The target is the thiosulfate sulfurtransferase GlpE from Proteus mirabilis: MDSFQFLSVEQAYQFWVSQSAILVDVRDPQSYRLGHATGAFHLTNDTLNQFLQDADFDVPVMVMCYHGHSSQGAAQYLVNMGFETVYSINGGFEAWLREFPQAITSLQ

The starting antibody Fv, with each chain numbered sequentially: VH: QVQLVQSGAEVKKPGASVKVSCKAFGYTFTDSAIHWVRQAPGQGLEWVGWINPDRGKTRYAQKFQGRVTMTRDTSISTAYMELSRLRSDDTAVYYCARNERGSSGRFQSWGQGTMVTVSS VL: DIQMTQSPSSVSASVGDRVTIACQASQYIFDHLNWYQQRPGKAPQLLIYKASNLESGVPSRFSGSGSGTDFTLTINSLQPEDFATYYCQQALLLPRTFGGGTKLEIK

Backbone model:
């Protein structure tokens, strides 16, 4: 009965500053290109196998989507794949952009 | 019944190396990480490092970087920890511990411990 | 690294007593805390995981509580076999770190 946990965007930022967790972004490619949390790994069907092969399953993973809802399904999937600690970020990228605009990579 | 069985006690001189084995029984060896934890006489527990037996990936505590190597042989369900350039303050009981994937970082099973004595 | 501070370092108690042991993390660890019991000359044994969950086979007189940075292990009616050393361990980050231990001795 292991499941993902919820994480506030403020708590996610603390992990990000200390670089003590992996941040993954599950949004569509266009949204990711327009702007994403700096350093976020874009987790897609095309990158999933590589992510699972390269991952350190003992390092916490934080999952970001648009608003904090679809990331819950992705977070549970990663728990089921064997990650020890997985969070879904409440408020998603929308909250991150609003509260931490200095931690955004945009363009491309 | 899950069981971790470690190799016997070792007495070494400073500057030597020691290799401790940890043979696993009762579970699929590659489904759980093996952590190594040591305990100096009368002291607390100190994490040495970790190996994922599936791919052989390792992480070591900073103080052991360059002196410790963790390996495994999946054909005999055995993990190894080798510590080189031994010093007297490496005298400790060395434990292997099983951490099942997705089990909240807990050490569900421990080996019986291997006493390593480094006498000057 | 996350430092774990355990108190008291030792406690003297009688069979039937209630004992509490505290553990404090140097940073927020949510509920990622485990408790172990170690009898003299033996390997540690898991008691509690994720702050409050009793490991299978552990007597119900053991309980854990807390979240964030402050955690407690409680033994509600000490039995002779409970005289041992107890360690907390954070399970959020590597390296895994342990409290300094609490030695529970018979009065």
């Amino acid at each position: 009965m292991d499941s993902f946990q919820f994480l506030s965007v403020e708590q996610a930022y603390q992990f990000w500053v200390s670089q003590s967790a992996i941040l993954v972004d599950v949004r569509d490619p266009q949204s990711y290109r327009l702007g994403h949390a700096t350093g976020a790994f874009h987790l897609t069907n095309d990158t999933l196998n590589q992510f699972l092969q390269d991952a350190d399953f003992d390092v916490p993973v934080m999952v970001m989507c648009y608003h904090g809802h679809s990331s819950q399904g992705a977070a549970q999937y990663l728990v089921n794949m064997g990650f020890e600690t997985v969070y879904s970020i409440n408020g998603g990228f929308e909250a991150w952009l609003r509260e931490f605009p200095q931690a955004i990579t945009s363009l491309q | 019944q899950v069981q971790l069985v470690q190799s016997g006690a070792e007495v070494k001189k400073p500057g030597a190396s020691v290799k401790v084995s940890c043979k696993a029984f009762g579970y699929t060896f590659t489904d759980s990480a093996i952590h190594w934890v040591r305990q100096a006489p009368g002291q607390g527990l100190e994490w040495v490092g970790w190996i994922n037996p599936d791919r052989g990936k390792t992480r070591y505590a900073q103080k052991f970087q360059g002196r410790v190597t963790m390996t495994r042989d999946t054909s005999i369900s055995t993990a190894y920890m080798e510590l080189s350039r031994l010093r007297s303050d490496d005298t400790a009981v060395y434990y292997c511990a099983r951490n099942e994937r997705g089990s909240s970082g807990r050490f569900q099973s421990w080996g019986q411990g291997t006493m390593v004595t480094v006498s000057s | 690294d996350i430092q774990m501070t355990q108190s008291p370092s030792s406690v003297s108690a009688s069979v039937g007593d209630r004992v509490t042991i505290a553990c404090q993390a140097s940073q927020y660890i949510f509920d990622h805390l485990n408790w172990y019991q170690q009898r003299p000359g033996k390997a540690p044994q898991l008691l509690i995981y994720k702050a409050s969950n009793l490991e299978s086979g552990v007597p119900s007189r053991f309980s854990g509580s807390g979240s964030g940075t402050d955690f407690t292990l409680t033994i509600n009616s000490l039995q002779p076999e409970d005289f041992a050393t107890y360690y907390c361990q954070q399970a959020l980050l590597l390296p895994r770190t342990f409290g300094g231990g609490t030695k529970l001795e018979i009065k």

All structures and changes in binding described here are computed predictions, not measurements.

How does the VL F30W design stack up against the starting antibody, the first incumbent?

Result: Behind it in predicted binding. The substitution enlarges an aromatic side chain in CDR-L1. Neither antibody can be placed reliably on the target, so contacts cannot explain the drop. VL F30 stays.

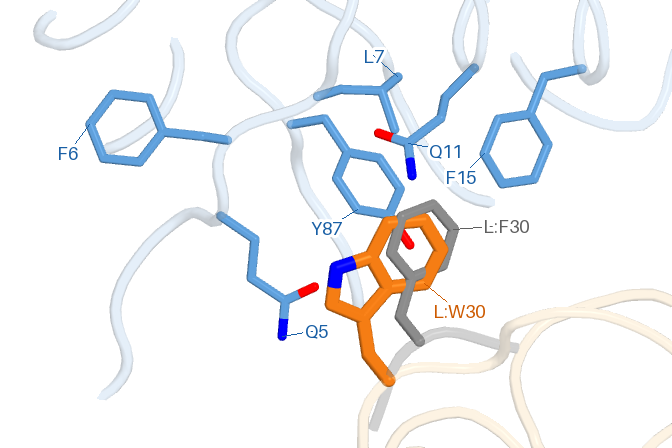
VL F30W near target L7, Q11 and F15, with the old side chain in gray, the new one in orange and target residues in blue. The close-ups each come from a single predicted structure, whose polar contacts are dashed; the text follows the consensus of the predictions, so the two can differ.

Is there any binding benefit from VH N99Q?

Result: None; it is a predicted liability. This CDR-H3 side chain keeps its amide and grows by one methylene group. The binding mode is uncertain both before and after, leaving the cause unknown, and the substitution is dropped.

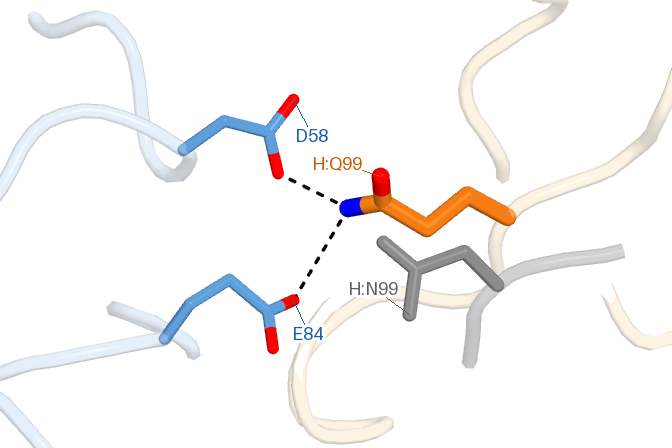
VH N99Q with target D58 and E84.

Is the VH R55N design a better binder than the incumbent?

Result: Yes, it is predicted to be better, and it becomes the incumbent. The antibody now has a credible placement, in which VH N55 of CDR-H2 hydrogen-bonds to the backbone of target Q53, in a helix. A short, neutral amide may fit there more easily than a long arginine.

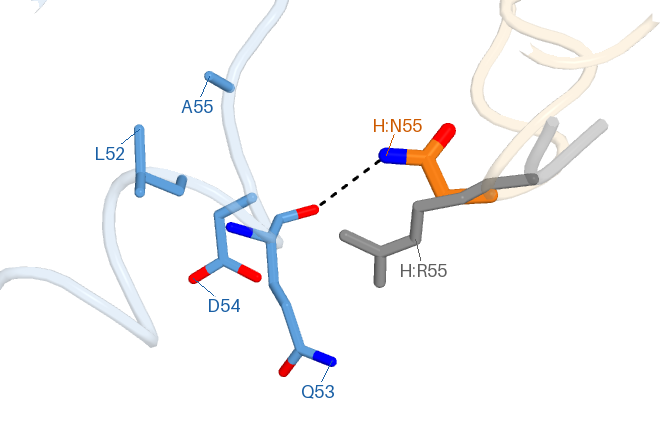
VH R55N with target L52, Q53, D54 and A55.

Does VL L92R hurt binding to the target?

Result: No, it is essentially neutral in the prediction. VL L92 in CDR-L3 rests against target F15, whereas the arginine lies against target F57 and hydrogen-bonds to the backbone of target M81. The antibody as a whole sits differently, so this is more than a local exchange of contacts. The incumbent keeps its leucine.

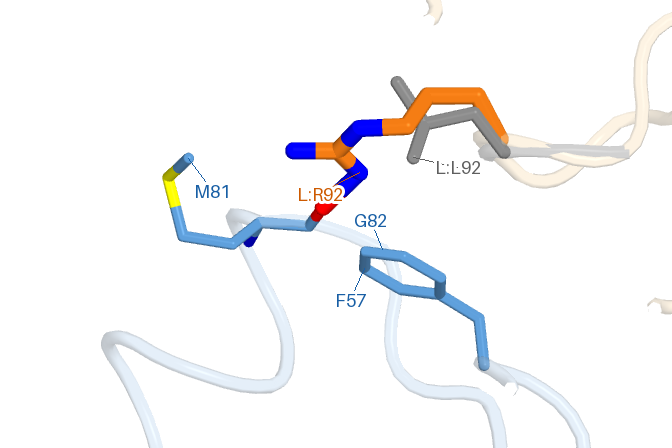
VL L92R with target F57, M81 and G82, the old binder superimposed on the new pose.

How does the design with VH A33R and VH N52Y compare with the incumbent?

Result: Far behind it in predicted binding. VH A33 in CDR-H1 only grazes target D58, and VH N52 in CDR-H2 lightly brushes target A55 and F57. With both enlarged, no reliable placement remains. Crowding is plausible, but neither substitution can be singled out, and both are dropped.

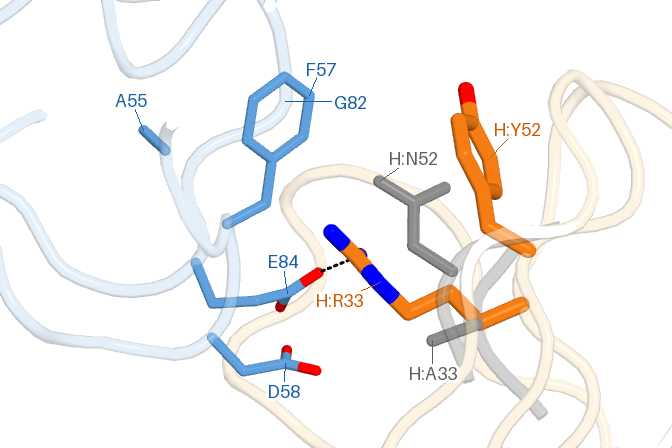
VH A33R and VH N52Y with target A55, F57, D58 and E84.

Does binding gain anything from VH K57H together with VH R101S?

Result: Nothing; the pair is a large predicted liability and is discarded. VH K57 in CDR-H2 forms a salt bridge with target D56 and a hydrogen bond to the backbone of target D54. VH R101 in CDR-H3 lies against target F57 and G82. Replacing both long, positive side chains leaves the binding mode unresolved, and this design cannot apportion the loss.

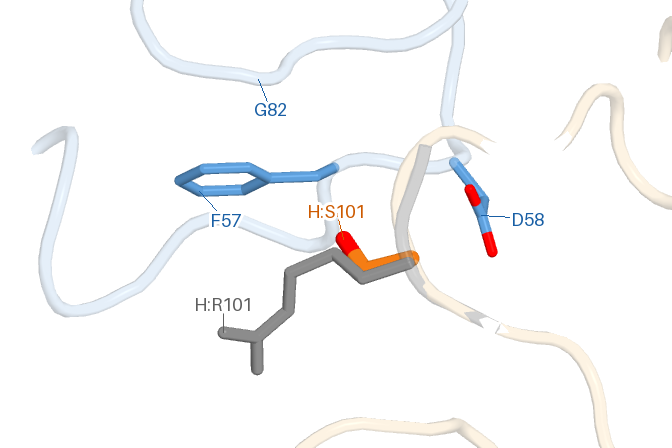
VH R101S with target F57, D58 and G82, the old binder superimposed on the new pose.

Does VH N99K make a better binder than the incumbent?

Result: Yes, predicted binding improves, and the lysine is carried forward alongside VH N55. The asparagine scarcely reaches target D58 and E84, whereas the lysine packs against both loop residues and forms salt bridges with them. Pairing a positive charge with these carboxylates appears to outweigh a lost hydrogen bond from the VH S103 backbone to target E84.

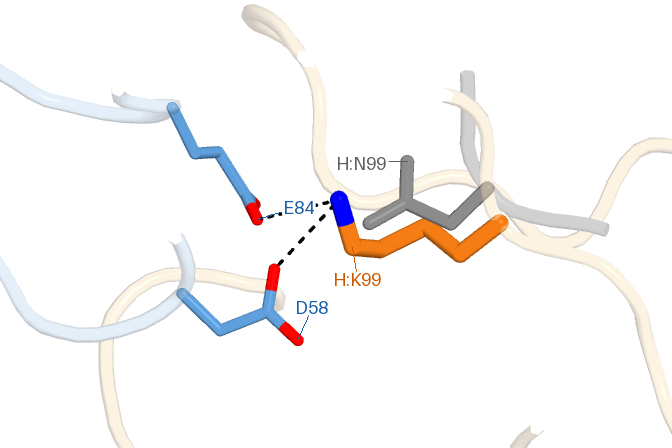
VH N99K with target D58 and E84.

Does VH R101S, on its own, hurt binding?

Result: Yes, predicted binding suffers greatly. The arginine lies along target F57 and G82, and with serine the antibody has no dependable placement. Serine is probably too short to cover that surface, and it also removes a positive charge. This substitution alone could account for the earlier loss with VH K57H, though that does not clear the histidine. VH R101 stays.

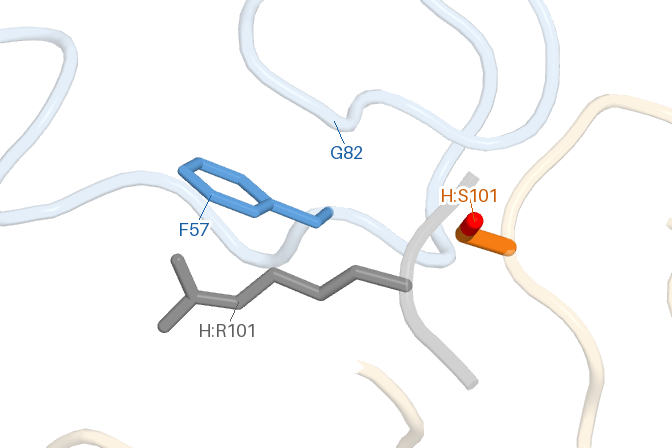
VH R101S with target F57 and G82.

Where does the VL H32Y design stand against the incumbent?

Result: Far behind it in modelled binding. VL H32 in CDR-L1 hydrogen-bonds to target Q5 and packs against target T85, both in strands. Tyrosine yields no convincing complex, perhaps because its larger ring cannot fit the same space or reproduce the hydrogen bond. The histidine is kept.

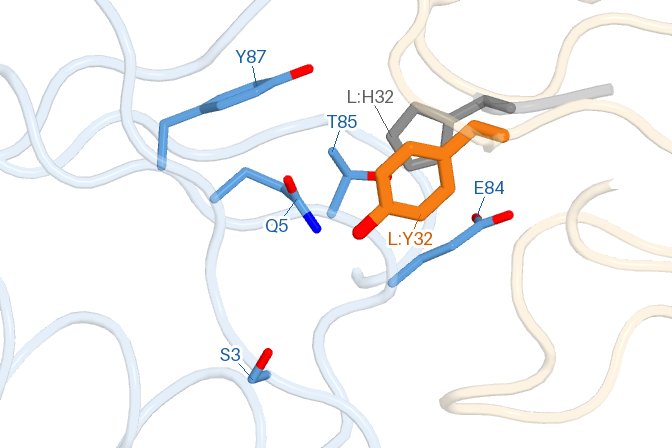
VL H32Y with target Q5, T85 and Y87.

Is there any binding benefit from combining VH D54S and VH E100T?

Result: None; together they are a predicted liability, and neither is kept. These positions, in CDR-H2 and CDR-H3 respectively, make no consistent target contact before or after. Elsewhere, the CDR-H3 backbone gains hydrogen bonds to target D2 and E84, but VH H35 loses its hydrogen bond to target D58, and VH W50 and VH K99 lose packing against target D56 and D58. Removing negative charge might seem helpful against an acidic surface, yet here it appears to disturb the fit indirectly.

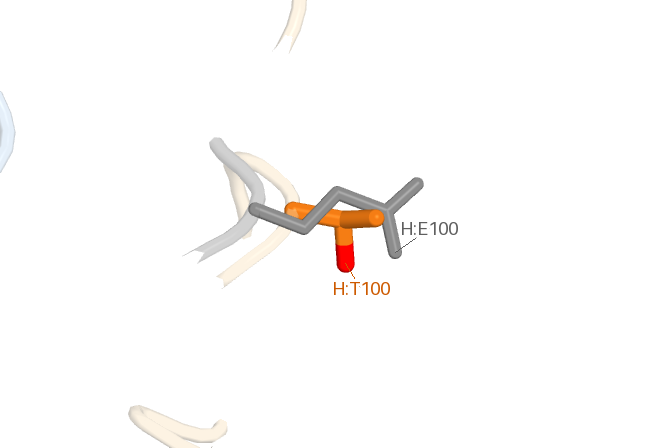
VH E100T, with no target residue near enough to be drawn.

Is the VH K99R design a better binder than the incumbent?

Result: No, they are predicted to be on par, so the lysine stays. Arginine preserves the salt bridges to target D58 and E84, although some packing around target D56 and D58 is lost. The positive charge seems to matter more than which side chain supplies it.

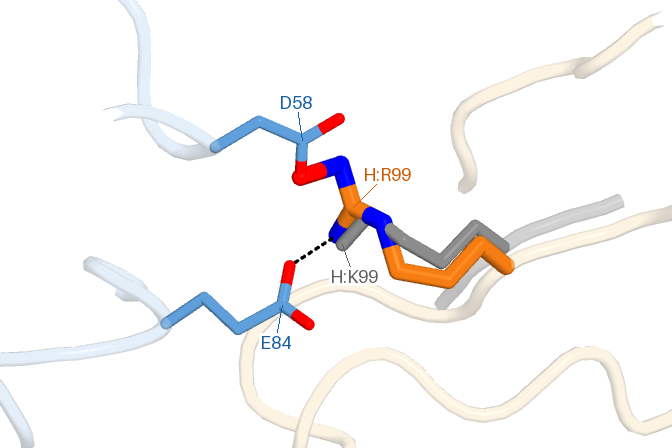
VH K99R with target D58 and E84.

Would VH K99Q hurt binding to the target?

Result: Yes, binding is expected to suffer, and the incumbent stands. Glutamine still reaches target D58 and E84, but with hydrogen bonds in place of salt bridges. The VH S103 backbone regains its bond to target E84, while VH H35, VH W50 and VL L94 lose contacts with target D56 or D58. A neutral amide appears to be a weaker partner for these carboxylates.

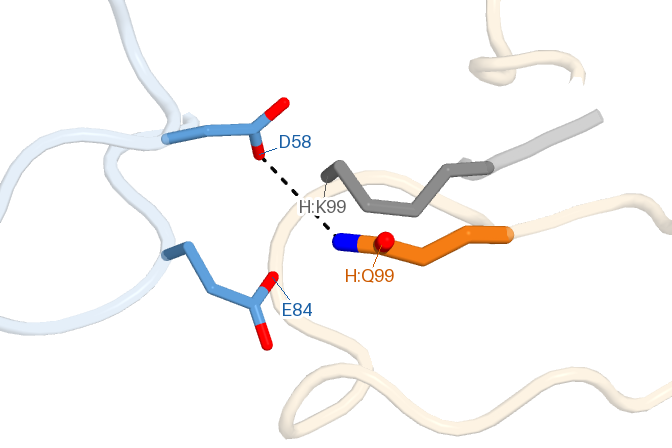
VH K99Q with target D58 and E84.

How does the VH K99L design stack up against the incumbent?

Result: Far behind it in predicted binding, so the lysine again stays. Leucine can form neither salt bridges nor side-chain hydrogen bonds with target D58 and E84, and no trustworthy placement emerges. A nonpolar group probably leaves these acids without the partner they need.

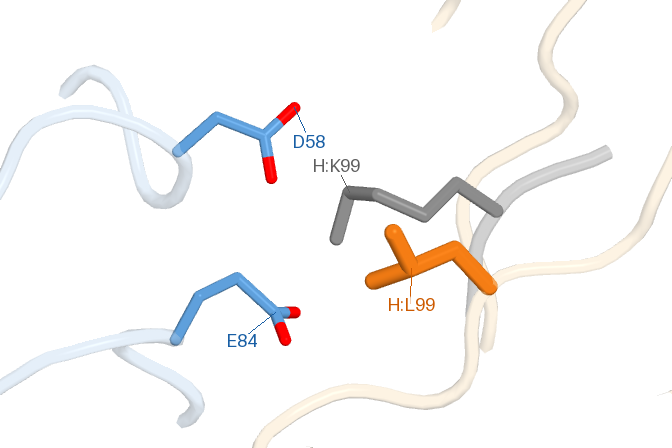
VH K99L with target D58 and E84.

Does binding gain anything from VH A33L together with VL L94R?

Result: Yes, a large predicted benefit, and both substitutions join the incumbent. VL L94 in CDR-L3 only packs against target D58; arginine keeps that packing and adds salt bridges to target D56 and D58. VH L33 just brushes target E84, where the alanine has no lasting contact. Elsewhere, VH W50 gains a hydrogen bond to target D58, while VH H35 and VH K99 let go of that residue. Target D2 gains a salt bridge with VH R106 and a hydrogen bond with the VH S104 backbone. The new charge pairing is a plausible cause, but this design alone cannot divide the credit.

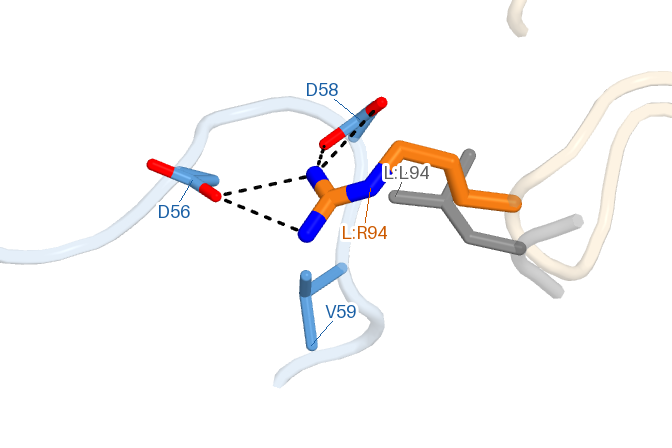
VL L94R with target D56, D58 and V59.

Is the VL R94L design, which retains VH L33, a better binder than the incumbent?

Result: No, it is predicted to be a far poorer one. Restoring leucine removes the salt bridges to target D56 and D58, and the placement becomes uncertain. This reversal isolates the arginine: the preceding gain depends on it, and VH L33 is not enough alone. VL R94 stays.

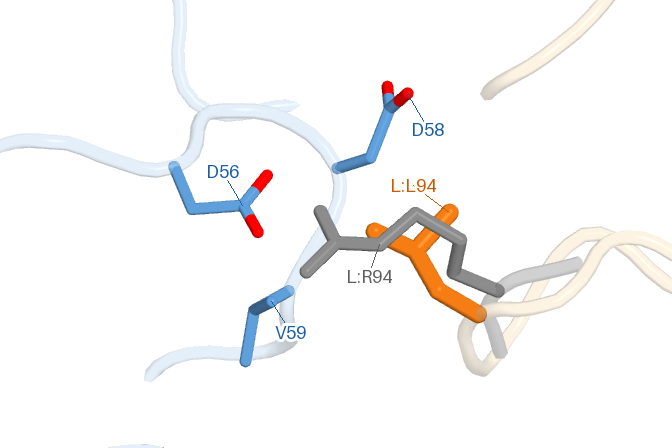
VL R94L with target D56, D58 and V59.

Does VH R101A hurt binding?

Result: Yes, computed binding falls steeply, and the arginine is kept. In the incumbent it covers target F57 and G82 and hydrogen-bonds to the backbone of target M81. Alanine, like serine, gives no well-defined complex, suggesting that small side chains, polar or not, cannot replace its reach and charged tip.

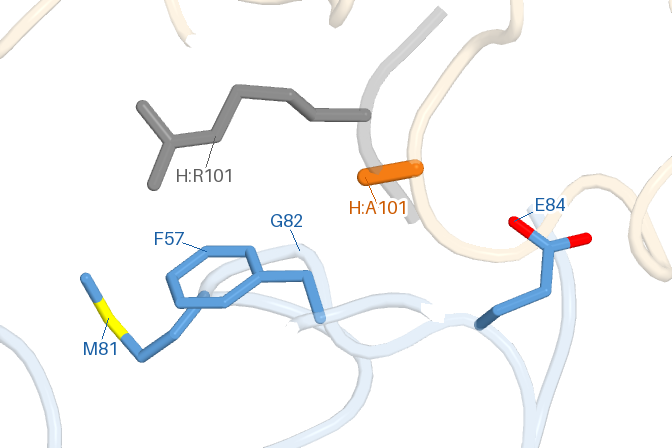
VH R101A with target F57, M81, G82 and E84.

How does the VH W50R design compare with the incumbent?

Result: Behind it in predicted binding. VH W50 in CDR-H2 packs against target D56 and D58 and hydrogen-bonds to the latter. Arginine forms salt bridges with both instead, but VH K57 loses its bridge to target D56, and the CDR-H3 bonds to target D2 disappear. These acids already have positive partners, so another may merely compete while sacrificing the ring's packing. The tryptophan stays.

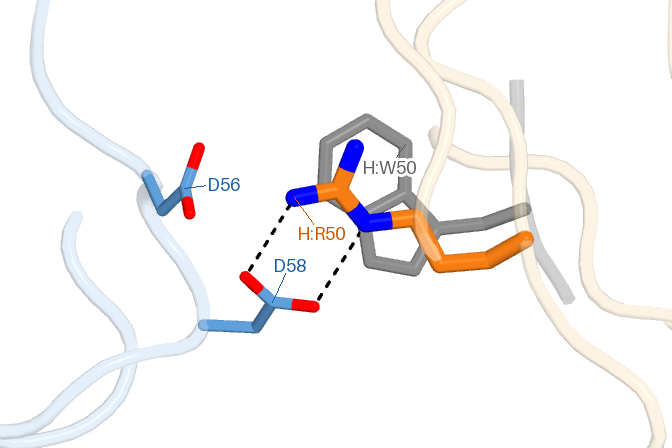
VH W50R with target D56 and D58.

Is there any binding benefit from VH L33R with VH D54S?

Result: None; the pair is a large predicted liability and is dropped. VH R33 trades the leucine's light touch on target E84 for salt bridges with target D56 and D58, while VH position 54 still makes no stable contact. Despite other gains, including a restored bridge from VH K99 to target D58, VH W50 loses its packing and hydrogen bond. The arginine may displace the tryptophan, although the two substitutions are not separated here.

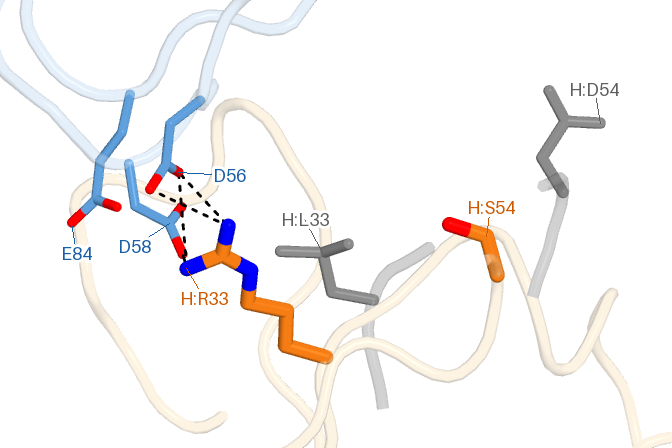
VH L33R and VH D54S with target D56, D58 and E84.

Does VH G105I make a better binder than the incumbent?

Result: No, it is predicted to be a poorer one, and the glycine stays. Isoleucine packs against target E84, which this CDR-H3 glycine hardly touches, and some contacts appear elsewhere. However, VH S104 and VH R106 lose their bonds to target D2, and VH W50 loses its packing against target D56. A branched side chain may reshape a loop that relies on glycine's flexibility.

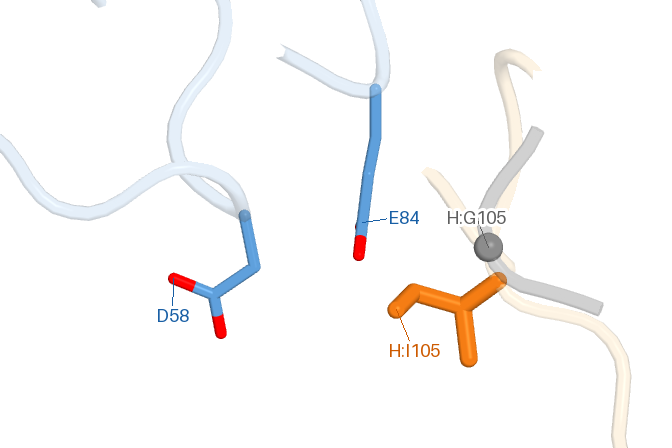
VH G105I with target D58 and E84.

The best design overall carries VH A33L, VH R55N, VH N99K and VL L94R. It is predicted to bind far better than the starting antibody, with moderate confidence in the modelled interface.

Its sequence is: VH: QVQLVQSGAEVKKPGASVKVSCKAFGYTFTDSLIHWVRQAPGQGLEWVGWINPDNGKTRYAQKFQGRVTMTRDTSISTAYMELSRLRSDDTAVYYCARKERGSSGRFQSWGQGTMVTVSS VL: DIQMTQSPSSVSASVGDRVTIACQASQYIFDHLNWYQQRPGKAPQLLIYKASNLESGVPSRFSGSGSGTDFTLTINSLQPEDFATYYCQQALLRPRTFGGGTKLEIK

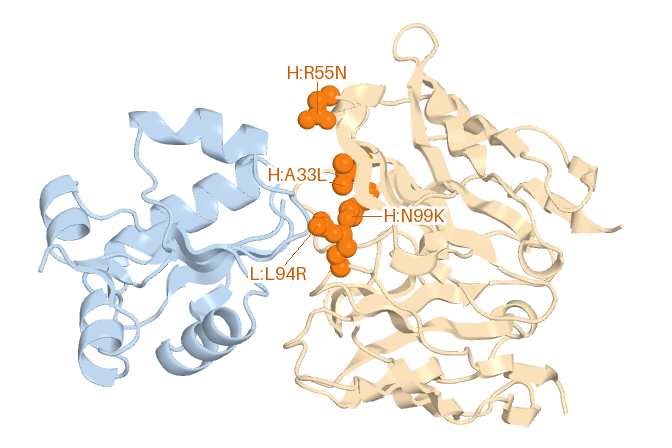
The whole final complex, with the target in pale blue, the binder in pale orange and the side chains that differ from the start as orange spheres.

Against this target, the predictions favor well-placed positive charges facing the acidic loops. VL R94 pairs with target D56 and D58, and VH K99 with target E84. At VH position 99, lysine and arginine do about equally well, neutral amides do worse and leucine far worse. In support, VH K57 and VH R59 pair with target D56, VL R96 with target E84, and VH R106 with target D2.

The predictions also favor keeping the packing around those charges: a long arginine at VH 101 over target F57 and G82, tryptophan at VH 50 against target D56 and D58, and a compact, hydrogen-bonding histidine at VL 32 beside target Q5, T85 and Y87. VL F30 covers target L7, Q11 and F15, with VL L92 and VL L93 adding nonpolar contact.

They disfavor shortening VH R101, enlarging the rings at VL 30 or VL 32, and replacing VH G105 with bulky isoleucine. Nor do they reward positive charge everywhere: arginine at VH 50, both pairs containing arginine at VH 33, and the joint removal of VH D54 and VH E100 all lower predicted binding. A new salt bridge appears to help most when it leaves the neighboring packing in place.